# Substitutions in a nanobody directed at a ketopantoate reductase domain

The target was a ketopantoate reductase C-terminal domain-containing protein from Burkholderiales, and the sequence used may represent a single domain of it. The site comprised helical surface and adjoining loops, with charged, polar and hydrophobic side chains.

Target sequence: MLDAAGLPTTASEDIRRDLWVKLLGNACANPLSVLTQASTDRLLDDAHTRAAYAQLMGECLAIGKAAGLAIEIDIATRMAQSRALGTVKTSMLQDLEAGRALELDAILGAPLECAARLGVEAPLMRTVLALARLRATPAG

Starting nanobody (VHH) sequence: QVQLQESGGGLVQAGGSLRLSCAASGNIDSDDDMGWYRQAPGKEREFVAAIDDRGRTNYADSVKGRFTISRDNAKNTVYLQMNSLKPEDTAVYYCASIDTIYWGQGTQVTVSS

None of the binders was made or assayed, and all structures and effects on binding were computed. Residues were numbered sequentially along each chain, not by an antibody scheme.

In the starting model, the binder's Asp29 and Asp31 (CDR1) and Asp99 (CDR3) gathered around target Lys22. In CDR2, Arg54 and Arg56 formed salt bridges with target Glu103 and Asp95, respectively. Framework residues Tyr37, Phe47 and Trp103 covered the target's hydrophobic Ala84, Leu85 and Val88, joined at Leu85 by Ile101 of CDR3. This design was the first lead.

## Aspartate 99 to glutamate and isoleucine 101 to glycine

Changing aspartate 99 to glutamate and isoleucine 101 to glycine, both in CDR3, had a strongly unfavorable predicted effect on binding. Asp99 had made a salt bridge with target Lys22 and a backbone hydrogen bond to target Arg78, while Ile101 lay against target Arg78, Gln81, Ser82 and Leu85. The mutant could not be placed reliably on the target. Losing the isoleucine side chain was a plausible cause, but the two substitutions were not separated.

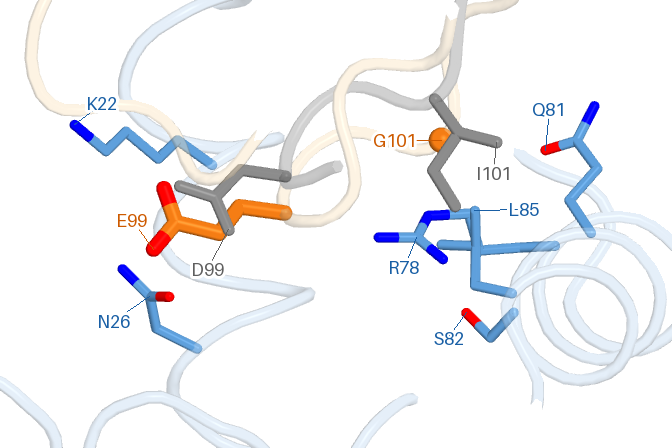
Aspartate 99 to glutamate and isoleucine 101 to glycine, with old side chains in gray, new ones in orange, and target residues including Lys22, Arg78 and Leu85 in blue. These views use one predicted model apiece and draw its polar contacts as dashes; only those that persist from model to model count as bonds in the text.

## Alanine 50 to tryptophan

Carrying alanine 50 to tryptophan in CDR2, the binder was predicted to bind worse than the current lead. Alanine had only grazed target Val88, whereas tryptophan rested against target Ser91 and Gln94. However, binder Phe47 lost its packing with target Val88, as did binder Trp103 with target Ala84, suggesting that the bulky ring disturbed the framework's fit.

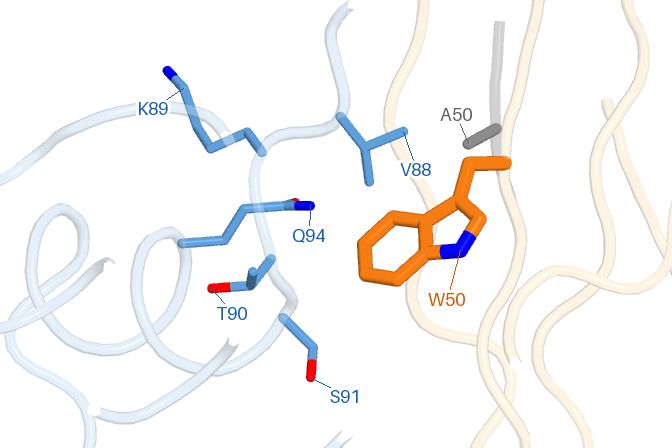
Alanine 50 to tryptophan, with target Val88, Ser91 and Gln94.

## Aspartate 33 to proline

The aspartate 33 to proline mutant, altered in CDR1, was predicted to bind the target better and became the current lead. Aspartate had marginal contact with target Ser91, and proline made no lasting contact. Elsewhere, binder Ile98 gained packing against target Leu85, while binder Arg54 lost its salt bridge with target Glu103 and binder Ile101 drew away from target Arg78 and Ser82. The benefit was presumably indirect, perhaps from removing an unpaired charge or reshaping the loop.

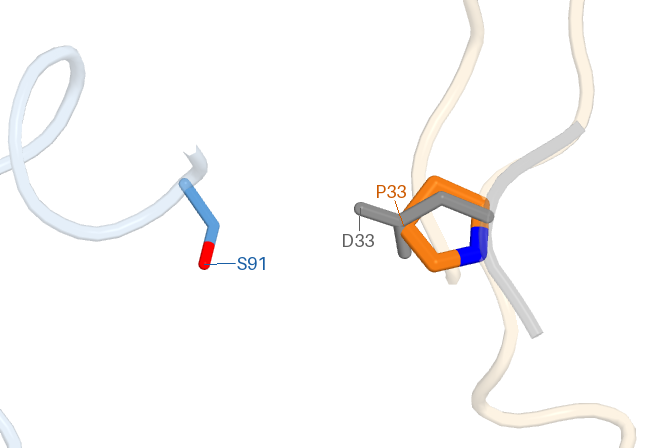
Aspartate 33 to proline, with target Ser91.

## Arginine 56 to lysine

With arginine 56 to lysine in CDR2, the nanobody was expected to be a much weaker binder than the current lead. Arginine had paired with target Asp95 and lain against target Arg100 despite their like charges. Lysine held no steady contact, the binder shifted, and its Phe47 left target Val88. Positive charge alone appeared insufficient, possibly because lysine lacks the flat guanidinium group that lets arginine stack and donate hydrogen bonds at once.

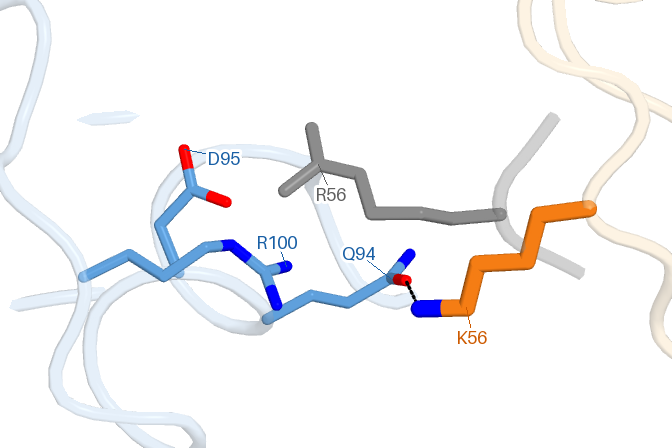
Arginine 56 to lysine, with target Gln94, Asp95 and Arg100.

## Isoleucine 101 to methionine

On changing isoleucine 101 to methionine in CDR3, the modelled affinity fell. Isoleucine had packed against target Gln81 and Leu85. Methionine kept the former but exchanged the latter for target Arg78, and binder Trp103 lost contact with target Ala84. A compact, branched side chain seemed to suit the hydrophobic patch better than a longer, flexible one.

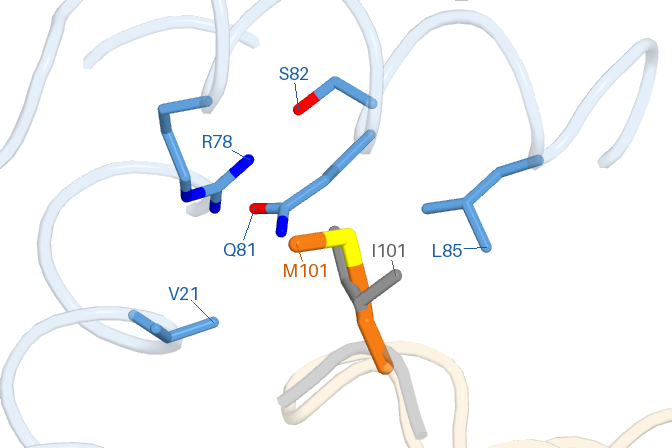
Isoleucine 101 to methionine, with target Arg78, Gln81 and Leu85.

## Aspartate 32 to serine

After the substitution of aspartate 32 to serine in CDR1, the binder was predicted to engage the target less readily. Both residues only brushed target Lys22. Binder Ile101 regained target Arg78, while binder Trp103 lost target Ala84. The direct contacts did not explain the decline, although aspartate may have attracted the lysine from a distance.

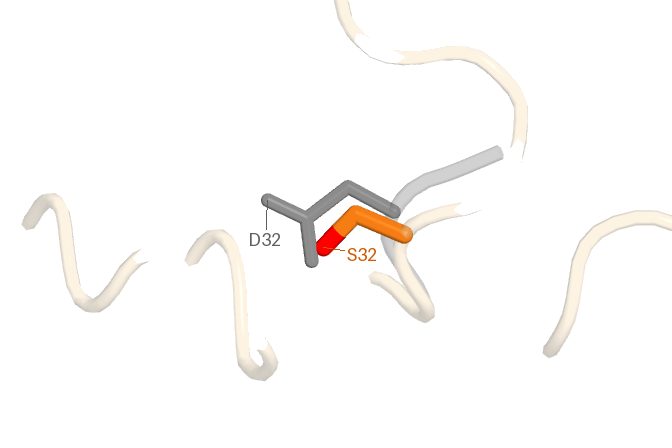
Aspartate 32 to serine, with no target residue near enough to be drawn.

## Aspartate 99 to glutamine

The computed effect of aspartate 99 to glutamine on binding was unfavorable. In the current lead, this CDR3 aspartate packed against target Lys22. Glutamine did likewise, adding a hydrogen bond to target Asn26 and a backbone hydrogen bond to target Arg78. Binder Asp31 and Arg54 also gained salt bridges with target Lys22 and Glu103, respectively. These gains did not account for the outcome, and the loss of negative charge beside the lysine may have outweighed them.

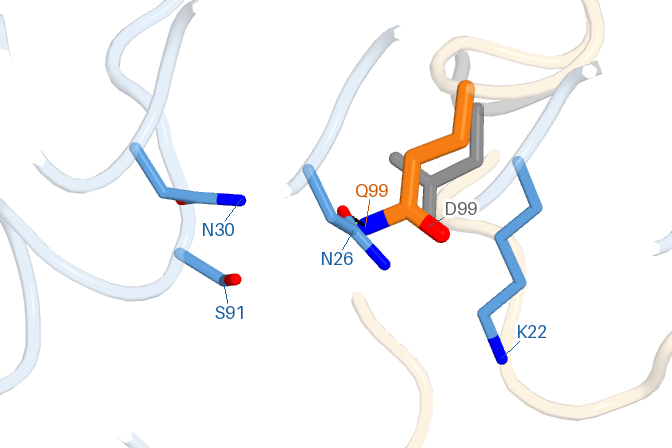
Aspartate 99 to glutamine, with target Lys22 and Asn26.

## Aspartate 32 to glutamate and aspartate 99 to tryptophan

Carrying aspartate 32 to glutamate and aspartate 99 to tryptophan, the binder was predicted to bind worse than the current lead. Glutamate gave up the faint contact with target Lys22. Tryptophan spread across target Lys22, Gly25 and Asn26 and made a backbone hydrogen bond to target Arg78, but binder Tyr102 lost its hydrogen bond and packing with target Asp18. Broader contact at position 99 again came without improvement, though neither substitution could be blamed individually.

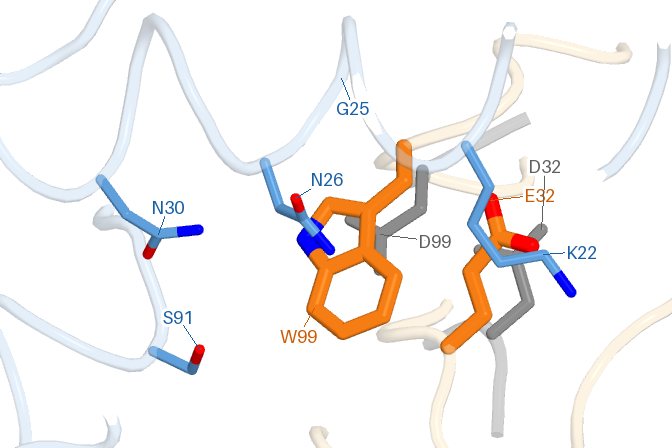
Aspartate 32 to glutamate and aspartate 99 to tryptophan, with target Lys22, Gly25 and Asn26.

## Arginine 56 to valine

The arginine 56 to valine mutant was predicted to bind the target far worse. No dependable binding arrangement emerged, so its contacts could not be read. Valine, short and uncharged, presumably could replace neither the salt bridge with target Asp95 nor the packing against target Arg100.

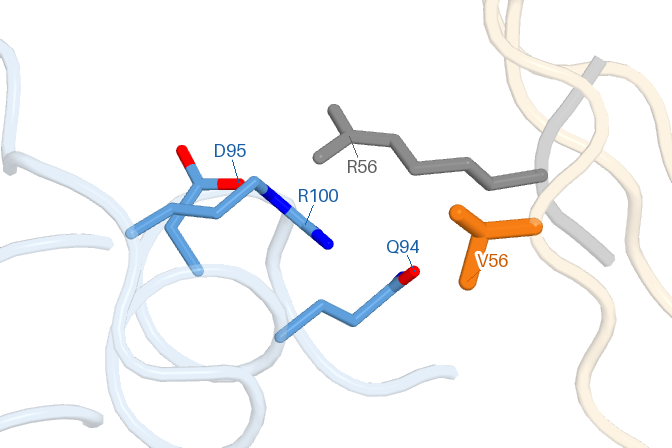
Arginine 56 to valine, with target Gln94, Asp95 and Arg100.

## Arginine 56 to lysine and isoleucine 101 to valine

With arginine 56 to lysine and isoleucine 101 to valine, the nanobody was expected to be a much weaker binder than the current lead. It moved on the target, and the lysine merely skimmed target Thr87 instead of engaging Asp95 and Arg100. Valine left target Gln81 and Leu85 for Val21 and made a backbone hydrogen bond to target Arg17. The lysine alone had already caused a large predicted loss, so the valine's share remained unclear.

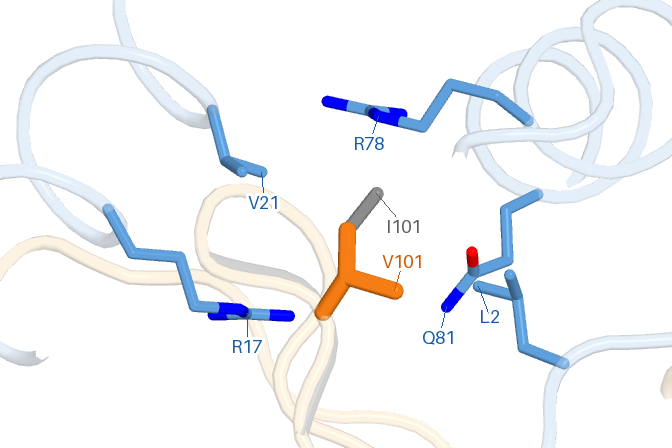
Isoleucine 101 to valine, with the old binder laid onto the new pose, alongside target Arg17, Val21, Arg78 and Gln81.

## Isoleucine 98 to phenylalanine

On changing isoleucine 98 to phenylalanine in CDR3, the modelled affinity dropped sharply. Isoleucine had rested against target Leu85, whereas the mutant yielded no trustworthy complex. Since both side chains are hydrophobic, the larger, rigid ring probably did not fit the available space.

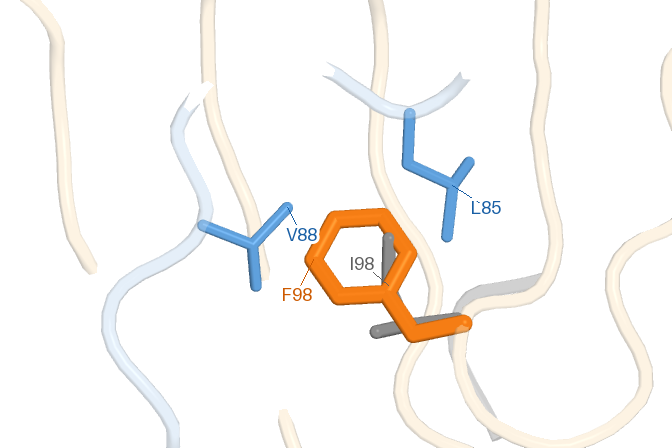
Isoleucine 98 to phenylalanine, with target Leu85 and Val88.

## Asparagine 58 to glutamine

After the substitution of asparagine 58 to glutamine in CDR2, the binder was predicted to engage the target far more readily. Asparagine had scarcely reached target Gln94. Glutamine packed against target Lys89 and Gln94 and hydrogen-bonded to the backbone of that lysine, so one extra methylene apparently brought the amide within reach of the target loop. This mutant, which retained Pro33, became the current lead.

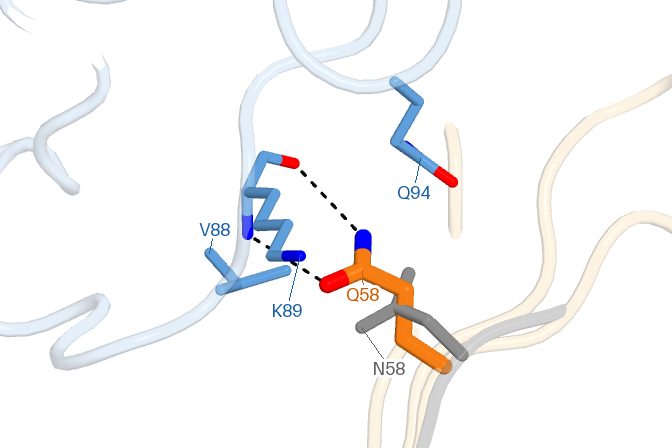
Asparagine 58 to glutamine, with target Val88, Lys89 and Gln94.

## Proline 33 to alanine and aspartate 52 to asparagine

Together, proline 33 to alanine in CDR1 and aspartate 52 to asparagine in CDR2 had a favorable predicted effect on binding. Alanine, like proline, made no persistent contact, while asparagine lightly touched target Ser91 and Gln94 where aspartate had found no steady partner. Binder Arg54 recovered its salt bridge with target Glu103. Binder Gln58 gained packing against target Val88 and traded its packing with target Gln94 for a hydrogen bond. Removing the charge at position 52 may have helped CDR2 settle, but neither substitution was examined alone. Both were carried forward with Gln58.

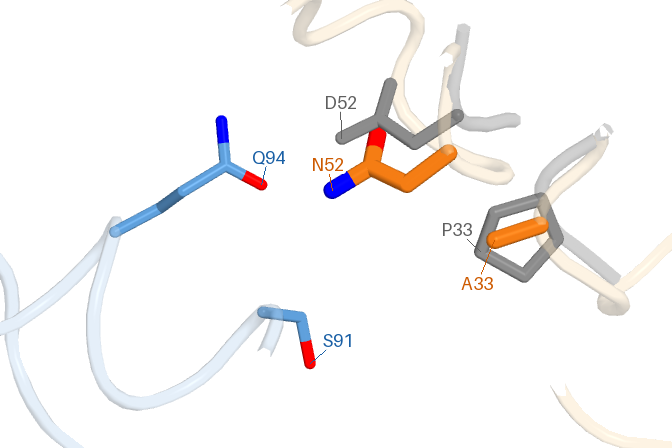
Proline 33 to alanine and aspartate 52 to asparagine, with target Ser91 and Gln94.

## Aspartate 32 to lysine

Carrying aspartate 32 to lysine, the binder was predicted to bind worse than the current lead. Aspartate had grazed target Lys22, and lysine grazed both that residue and target Asp18. Binder Asp29 lost its salt bridge with target Lys22, and binder Tyr102 lost its hold on target Asp18. Reversing the charge near the target's lysine plausibly upset this polar network.

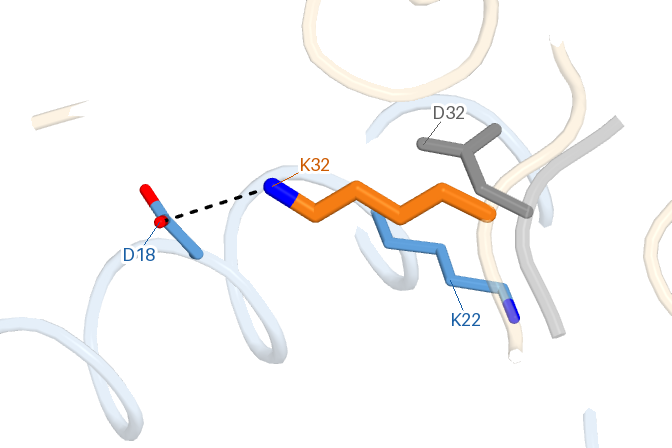
Aspartate 32 to lysine, with target Asp18 and Lys22.

## Arginine 56 to aspartate

The arginine 56 to aspartate mutant was predicted to bind about as well as the current lead, which was retained. Where arginine had paired with target Asp95, aspartate sat near that like charge and paired with target Arg100. Binder Arg54 took over the salt bridge with target Asp95, while binder Gln58 lost its hydrogen bond to target Gln94. This exchange of partners may explain why aspartate was tolerated when lysine and valine were not, although those were examined in an earlier lead.

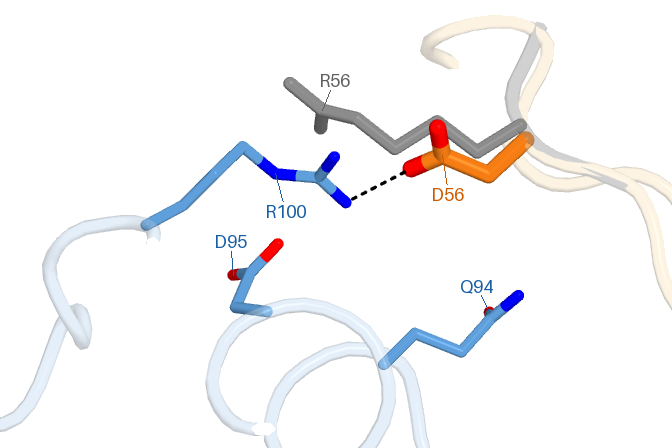
Arginine 56 to aspartate, with target Gln94, Asp95 and Arg100.

## The final design and the preferences of the site

The best design differed from the start by aspartate 33 to alanine, aspartate 52 to asparagine and asparagine 58 to glutamine. It was predicted to bind far better than the starting nanobody, and its interface was modelled with confidence.

Final sequence: QVQLQESGGGLVQAGGSLRLSCAASGNIDSDDAMGWYRQAPGKEREFVAAINDRGRTQYADSVKGRFTISRDNAKNTVYLQMNSLKPEDTAVYYCASIDTIYWGQGTQVTVSS

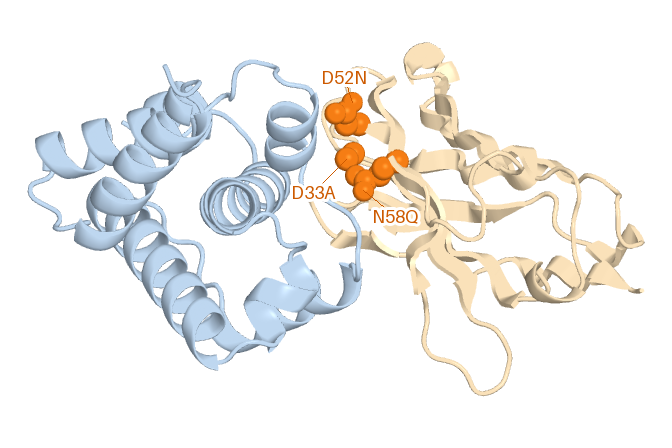
The whole final complex, with the target in pale blue, the binder in pale orange and the side chains that differ from the start as orange spheres.

The predictions favored a binder that engaged three neighboring regions. The target's hydrophobic Ala84, Leu85 and Val88 were covered by the framework aromatics Tyr37, Phe47 and Trp103, together with binder Ile101. Isoleucine was preferred at binder positions 98 and 101, and alanine at 50. Phenylalanine, methionine and tryptophan, respectively, were disfavored there.

From target Lys89 to Glu103, the predictions favored polar side chains of suitable reach. Binder Gln58 linked the backbone of target Lys89 with target Gln94 and gave the clearest single gain, while binder Arg54 paired with target Glu103. Binder position 56 appeared to need a salt bridge with target Asp95 or Arg100, which arginine or aspartate supplied and lysine or valine did not. Neutral residues at binder positions 33 and 52 accompanied improvement despite little direct contact.

Around target Asp18 and Lys22, the predictions favored keeping binder Tyr102 against the former and the aspartates at binder positions 29, 32 and 99 near the latter. Every mutant that replaced Asp32 or Asp99 fared worse, even when it added contacts, so the models argued against trading these short acidic side chains for neutral, larger or positively charged ones.